# Fitting a nanobody to the helical surface of MarA

A surface that mixes hydrocarbon with acidic and basic side chains poses a double problem: a binder must cover the nonpolar parts while leaving each charge with a partner or with access to water. The target here, the multiple antibiotic resistance protein MarA from Actinomycetes, presented such a surface to a 120-residue nanobody.

Target sequence: MAAAGPVAADARHVLADLLYWVDERLHEPLTAPDLARRANMSTRNLTRRFTATTGVTPLRWLHTRRIHRARELLETTDDSIELIASRTGMGTAATLRRHFHRALGVPPDTYRRTFRNPVP

Starting nanobody: EVQLVESGGGVVQPGGSLRLSCAASGFAIIFFRMSWVRQAPGKGPEWVSSISAGRGRTYYADSVKGRFTISRDNSKNTLYLQMNSLRPEDTALYYCAREDLENGRLTYKSSQGTLVTVSS

Predicted complex (target, then binder):
Amino acid sequence: MAAAGPVAADARHVLADLLYWVDERLHEPLTAPDLARRANMSTRNLTRRFTATTGVTPLRWLHTRRIHRARELLETTDDSIELIASRTGMGTAATLRRHFHRALGVPPDTYRRTFRNPVP
Amino acid sequence: EVQLVESGGGVVQPGGSLRLSCAASGFAIIFFRMSWVRQAPGKGPEWVSSISAGRGRTYYADSVKGRFTISRDNSKNTLYLQMNSLRPEDTALYYCAREDLENGRLTYKSSQGTLVTVSS
Repeated sequence: MAAAGPVAADARHVLADLLYWVDERLHEPLTAPDLARRANMSTRNLTRRFTATTGVTPLRWLHTRRIHRARELLETTDDSIELIASRTGMGTAATLRRHFHRALGVPPDTYRRTFRNPVP
Repeated sequence: EVQLVESGGGVVQPGGSLRLSCAASGFAIIFFRMSWVRQAPGKGPEWVSSISAGRGRTYYADSVKGRFTISRDNSKNTLYLQMNSLRPEDTALYYCAREDLENGRLTYKSSQGTLVTVSS
């Protein structure tokens, strides 16, 4: 009976690897072709498979990931808003403030104050 | 279709432990920030814990830190909440949620909930 060895890479595994790769490069100006190249797919095939797996396009997911990383940095570091914008690929503090407020309903400074508890 | 089905609730004495499970279908949980939220009778929703997409960084509300542990098993597509040292104030309906960003705004797709009652 046939062996249980690895089969060809499953789309989920390729997309999970892409996720890890993106998390290390959020500060970079990533494009849909960049993501497709990393996944060893055409842009069209990446978009189709990614949307089927996640319900959103790769670039919408990337934007979501940037917002979530900014939230994580606000919660876990003392980095300035400017540095967080750079580390998450938002570019400027103004851009981060705009996107973060739209996403979470509060400015980043307010978010940090609310969810951090440095000392009671 | 996206579904989240939770289990593991029940009645427990103060100081006891419970483990909640949330089985996901229609999407792969590794790609999303997943959360546990609770709602005590007569109160609004209270965020409890989250686990990030990808590498799985974990976050906790101050009220549960040190007592609750969020985890996931990506191969079973299941989210967990281990609740130790339970207190009467932990009594609530607990549900899991997938965090999405729609039109730039944070939204949730959630389960129906499982009741946890902590009483002597």

All structures and binding outcomes described here were predicted by computation, not measured in a laboratory. Residues are numbered sequentially along each chain, without an antibody numbering scheme. Each variant was built on and compared with the current lead, initially the starting nanobody.

## 1. Y59N, E99H and G104A

Together, Y59N, E99H and G104A were predicted to reduce affinity greatly. In the current lead, Y59 lay against target E72, E99 formed a salt bridge with target R71, and G104 shared a backbone hydrogen bond with target A103. The variant could not be placed reliably, so the cause remained uncertain, although histidine lacks the negative charge that the bridge required.

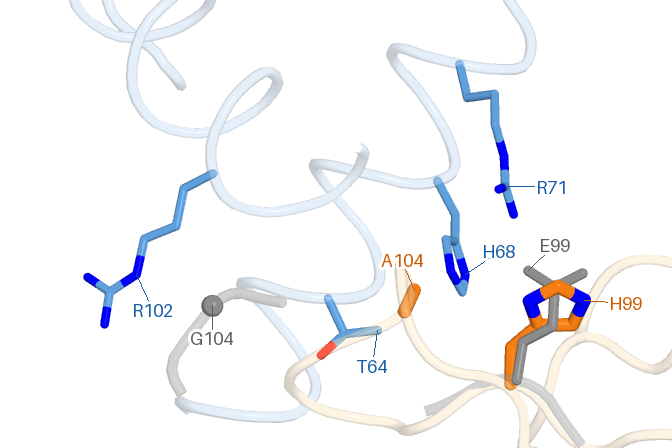
G104A and E99H laid onto the earlier pose near target T64, H68 and R71, with old side chains gray, new ones orange and target residues blue. Each close-up shows one of several predicted models, with close polar atoms joined by dashes; only those that persist from model to model count as bonds in the text.

## 2. R98S and E99K

With R98S and E99K, modelled association was strongly disfavored relative to the current lead. Binder R98 had only grazed target T54, whereas E99 had paired with target R71. No dependable binding geometry emerged. Repulsion between lysine and that arginine was plausible, but the effect of R98S could not be separated.

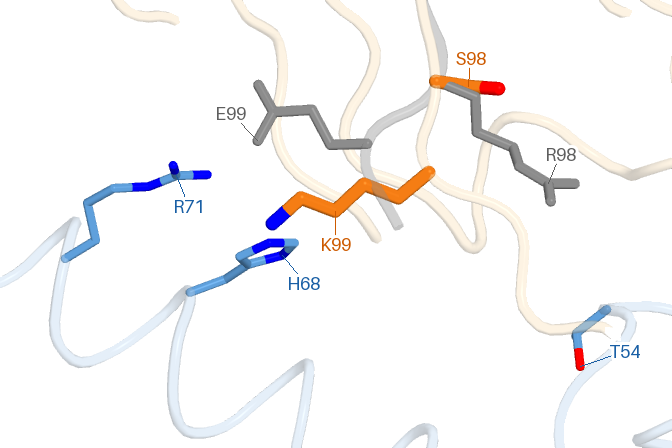
E99K and R98S laid onto the earlier pose, with target T54, H68 and R71.

## 3. R33Y and R105N

R33Y and R105N rendered the binder less potent in the prediction. The tyrosine kept contact with target H68 but gave up the packing against target R71, along with a close approach of like charges. Binder E99 gained a hydrogen bond to target H68, and position 105 stayed marginal. These mixed changes did not clearly explain the decline.

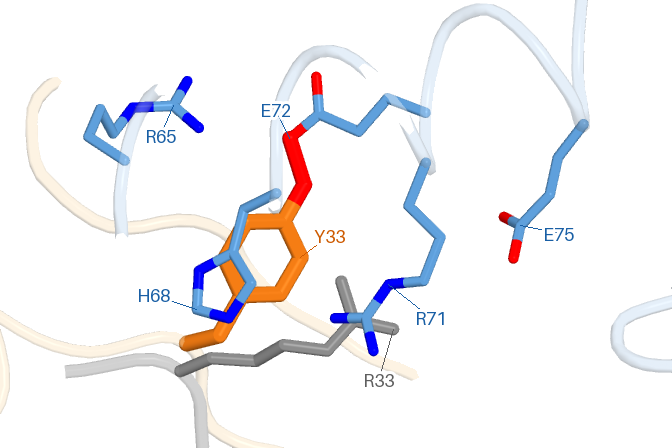
R33Y with target H68, R71 and E72.

## 4. R55K

Taken alone, R55K was expected to bind about as tightly as the current lead. Binder R55 had rested on target Y20 and formed a salt bridge with target E24; lysine merely brushed the tyrosine. Either the bridge contributed little, or a new hydrogen bond from binder E99 to target H68 compensated. The starting nanobody remained the current lead.

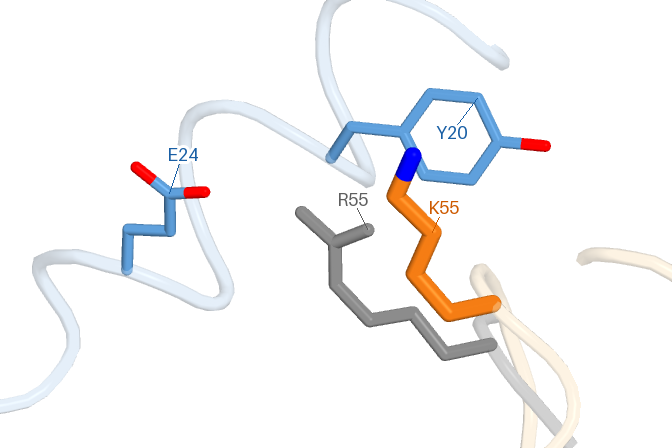
R55K with target Y20 and E24.

## 5. I30W and A53K

Under I30W and A53K, computed binding was far worse. Binder I30 had packed against target Y20, while A53 sat at the fringe of target L19, D23 and R65. Both replacements added bulk, and lysine brought positive charge toward an arginine. Without a trustworthy pose, crowding and repulsion remained conjectures.

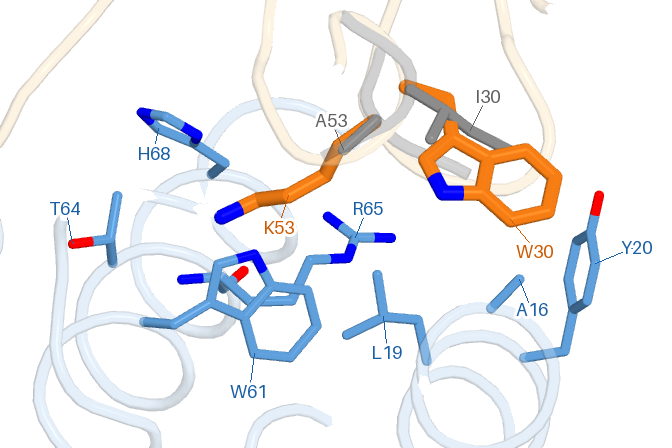
A53K and I30W with target L19, Y20 and R65.

## 6. R55T, G104F and R105Q

The variant carrying R55T, G104F and R105Q was predicted to bind worse. Binder F104 reached target T64, I67, H68, A103 and L104, but the pose shifted, and binder L106 lost its backbone hydrogen bond to target A103 and its contact with target L104. R55T traded the bridge to target E24 for packing and a backbone hydrogen bond at target D23; binder Q105 made no lasting contact. The losses apparently outweighed the gains.

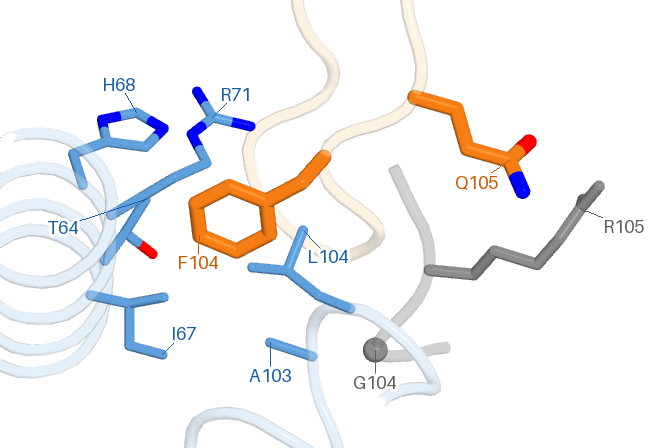
G104F and R105Q near target I67, H68 and L104, with the old binder laid onto the new pose.

## 7. F31T, Y59H and G104M

The combination of F31T, Y59H and G104M sharply reduced predicted affinity. Binder F31, in the first antigen-binding loop, had nestled among target L15, A16, L19 and T54. A small, polar threonine would probably cover that largely nonpolar patch poorly, but the variant had no reliable pose and none of its replacements was isolated.

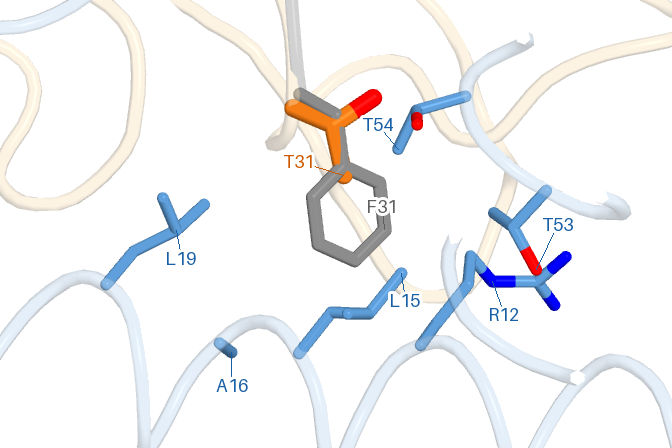
F31T with target L15, A16, L19 and T54.

## 8. A28W, Y59N and G104F

For the binder carrying A28W, Y59N and G104F, computed association was favored, and this variant became the current lead. W28 kept the contact with target R12, N59 hydrogen-bonded to target E75, and F104 spread across target T64, I67, H68, A103 and L104, where glycine had offered only a backbone bond.

As the pose shifted, binder L101 left target A103 and gained target V56 and W61, while binder F31 lost its backbone hydrogen bond. Added nonpolar burial probably helped, yet Y59N and G104F had each appeared in poorer variants, so the accompanying replacements evidently mattered.

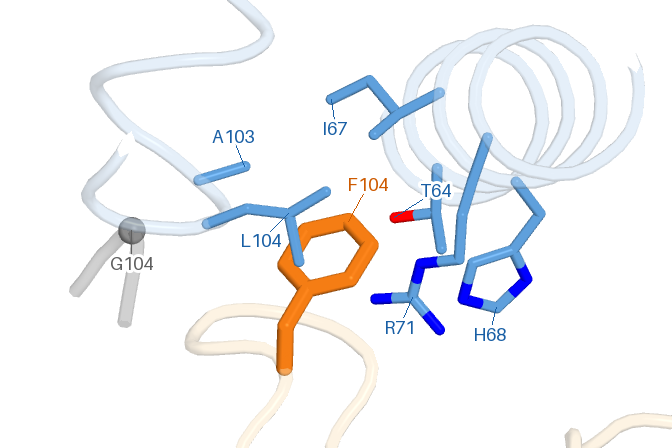
G104F near target T64, I67, H68, A103 and L104, with the old binder laid onto the new pose.

## 9. G54A, R57T and F104L

G54A, R57T and F104L left the binder less potent in the model. Leucine at binder position 104 no longer reached target T64 or I67, and R57T removed a salt bridge with target E72. Binder A54 gained packing against target Y20 and D23, apparently too little to compensate.

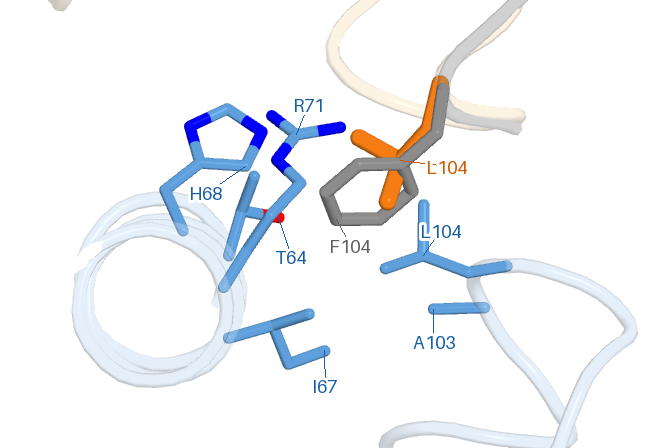
F104L with target T64, I67, H68 and A103.

## 10. F31Q, A53I and F104R

Taken together, F31Q, A53I and F104R were expected to give far looser binding than the current lead. Both aromatic rings had covered largely nonpolar patches, which glutamine and arginine would probably suit poorly. Isoleucine also added bulk where binder A53 already met target R65. No credible pose was available to distinguish these explanations.

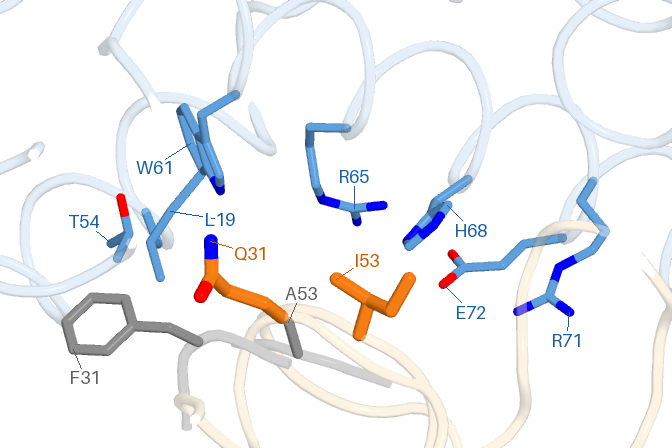
F31Q and A53I with target L19, T54, W61 and R65.

## 11. F31T and E102F

Under F31T and E102F, predicted binding was far worse. Binder T31 retained target L19 and T54 but lost target L15, A16 and T53, and hydrogen bonds from binder N59 and L101 disappeared. Binder F102 added contact with target R60, and W28 and I30 also gained packing, which seemingly could not substitute for the ring at position 31.

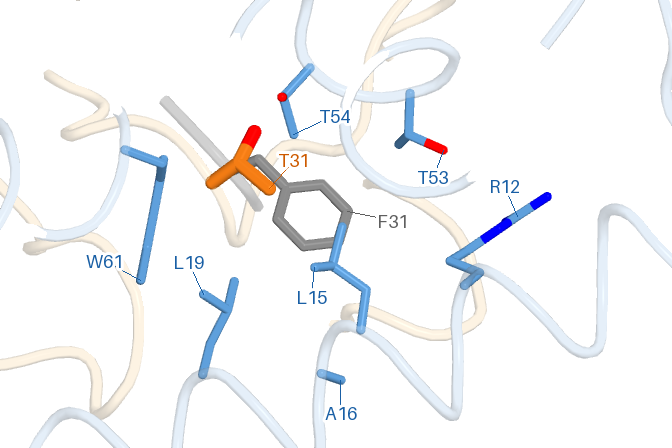
F31T with target L15, A16, L19, T53 and T54.

## 12. F31D

The F31D variant bound far worse in the prediction and could not be positioned with confidence. This single replacement isolated binder position 31. Aspartate both removed the ring and introduced a charge that would be costly to bury beside target L15, A16 and L19, a likely reason for the decline.

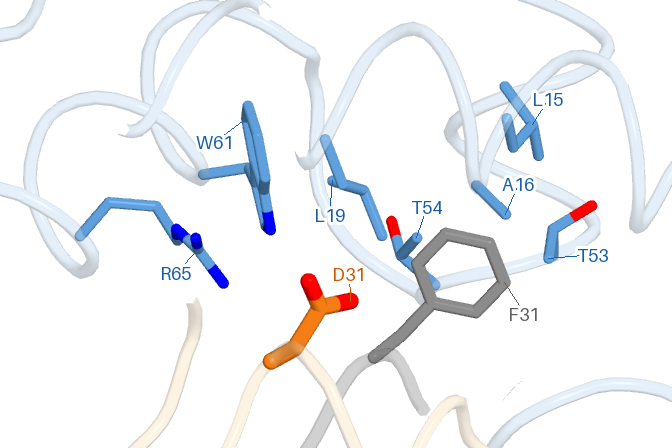
F31D with target L15, A16, L19 and T53.

## 13. R33Y

R33Y was predicted to enhance affinity and was carried into the current lead. Binder R33 had pressed its positive charge against target R71. Tyrosine kept that packing, presumably without the repulsion, and added target H68; binder R55 also regained target Y20. In variant 3, the same replacement had lost the contact with target R71. Either the earlier background or the accompanying R105N could have explained the opposite outcome there.

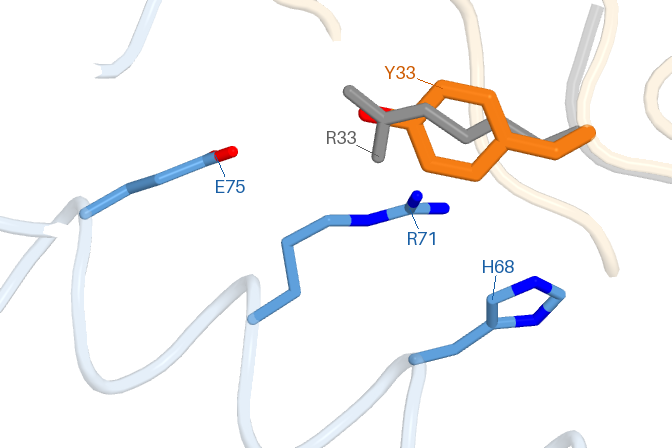
R33Y with target H68, R71 and E75.

## 14. F31I

With F31I, modelled association was strongly disfavored relative to the current lead. Isoleucine held only target L15, abandoning target A16, L19, T53 and T54, although binder W28 also picked up target L15. Hydrophobicity alone thus seemed insufficient: the patch probably needed the reach and flat face of phenylalanine.

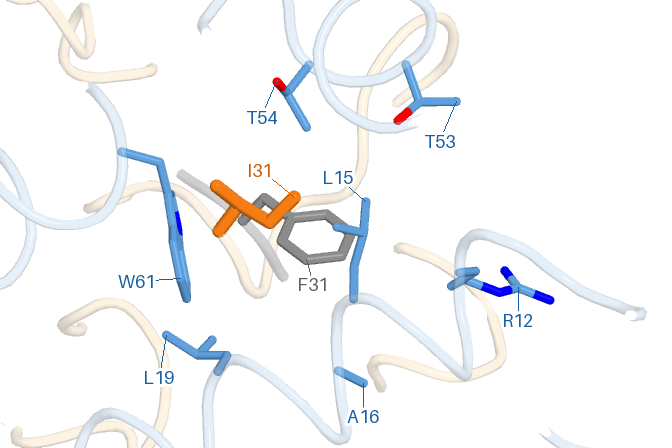
F31I with target L15, A16, L19, T53 and T54.

## 15. F32L, A53Y and R57N

F32L, A53Y and R57N made the binder far less potent in the computation. Binder L32 lost its hold on target T54, while N57 replaced packing against target E72 with a hydrogen bond. Binder Y53 reached target R65 and H68, but binder Y33 lost that same histidine, suggesting that the tyrosines competed for space.

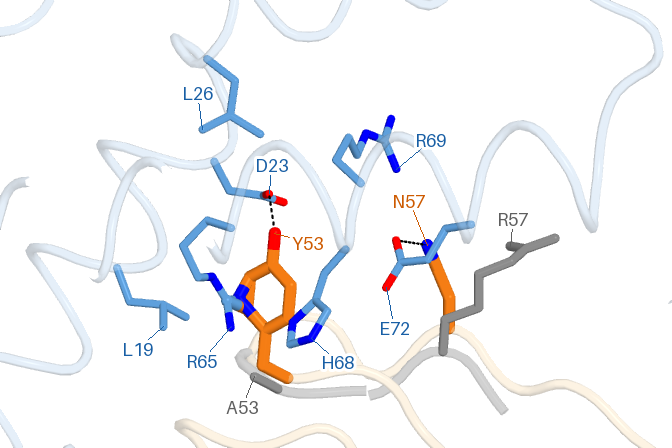
A53Y and R57N with target R65, H68 and E72.

## 16. L101V and R105L

As a pair, L101V and R105L were expected to loosen binding. Binder L101 had lain against target T54, V56 and W61, with a backbone hydrogen bond to target T64. Valine kept only packing against target V56 and T64, and binder R57 lost its packing against target E72. Position 105 had no persistent contact in either form, making the shorter side chain at 101 the likelier cause.

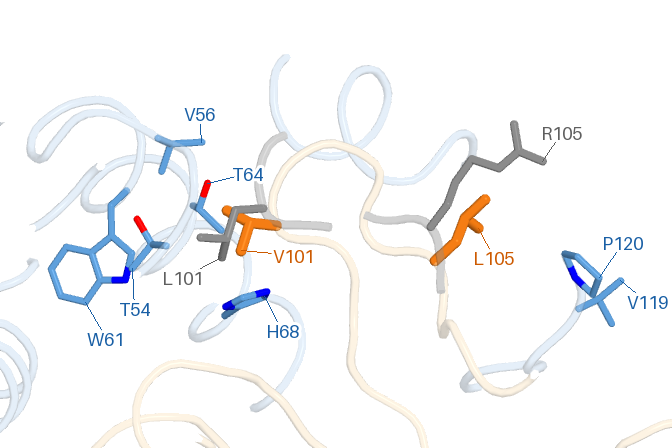
L101V and R105L with target T54, V56, W61 and T64.

## 17. A53P and R55F

Under A53P and R55F, predicted binding was better, and both entered the current lead. Proline settled against target R65, which alanine had only skimmed. Binder F55 gave up the salt bridge but lay across target Y20, D23 and E24, while binder Y33 moved from target R71 to pack and hydrogen-bond with target E72. A stiffer second loop, broader packing or both may have helped.

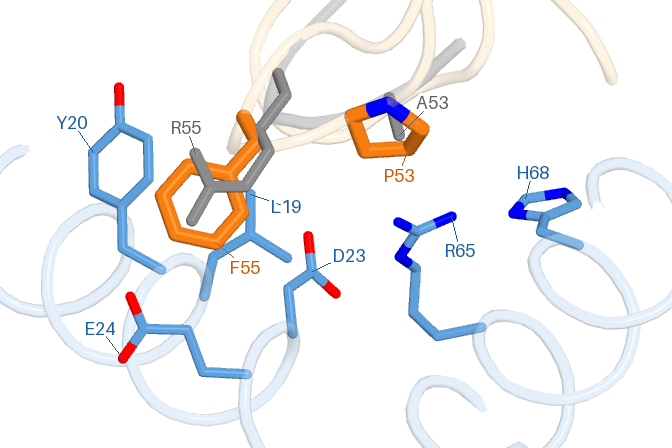
R55F and A53P with target Y20, D23, E24 and R65.

## 18. G26F, E99D and L101H

The variant with G26F, E99D and L101H was computed to bind far worse, and its placement was unresolved. Binder G26 had made no stable contact. The shorter aspartate might not have reached target H68 and R71 as E99 did, and polar histidine might have suited target V56 and W61 less well than leucine.

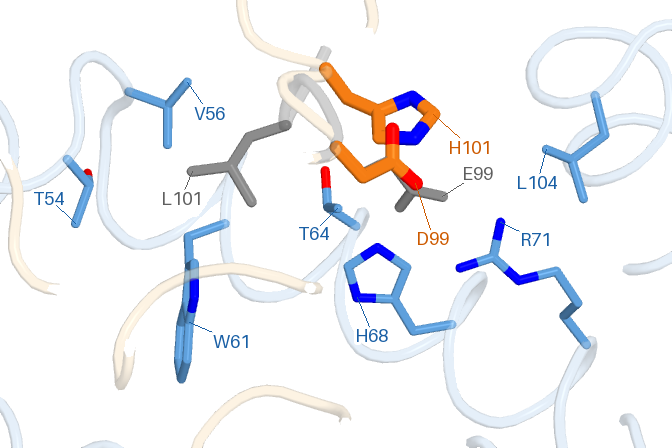
L101H and E99D laid onto the earlier pose, with target V56, W61, H68 and R71.

## What MarA wants from a binder

The best design overall was variant 17, predicted to bind far better than the starting nanobody, with a confidently modelled interface. It carried A28W, R33Y, A53P, R55F, Y59N and G104F.

Final sequence: EVQLVESGGGVVQPGGSLRLSCAASGFWIIFFYMSWVRQAPGKGPEWVSSISPGFGRTNYADSVKGRFTISRDNSKNTLYLQMNSLRPEDTALYYCAREDLENFRLTYKSSQGTLVTVSS

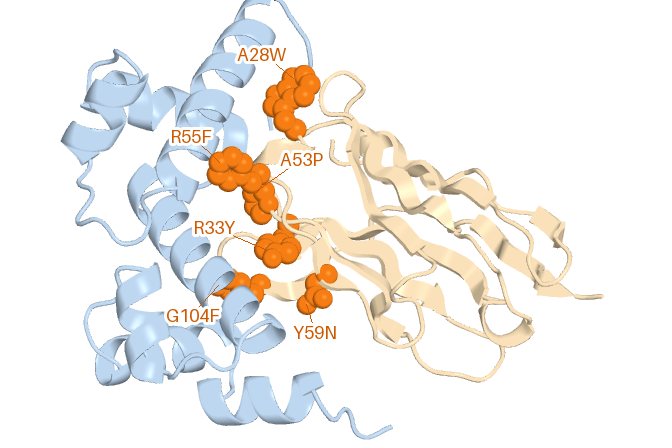
The whole final complex, with the target pale blue, the binder pale orange and side chains that differ from the start as orange spheres.

The predictions favored aromatic rings on the largely nonpolar patches. The clearest case was binder F31, against target L15, A16, L19, T53 and T54, where neither aspartate nor isoleucine served. Phenylalanine at binder position 104, beside target I67 and H68, and leucine at 101, beside target V56 and W61, were also favored, though only on evidence from combined replacements.

Along the charged helix, the favored binder offered E99 to target H68 and R71, Y33 to target H68 and E72, R57 to target E72, and N59 to target E75. Of these, only the benefit of Y33 was isolated, and only in one background. Compact P53 and aromatic F55 were favored as a pair.

The predictions argued against shrinking the side chains at binder positions 31, 101 and 104 or making them polar. Every variant that altered E99, or placed lysine, isoleucine or tyrosine at position 53, also fared far worse, although always alongside other replacements. Overall, they favored designs that added packing while keeping the ring at 31 and the glutamate at 99.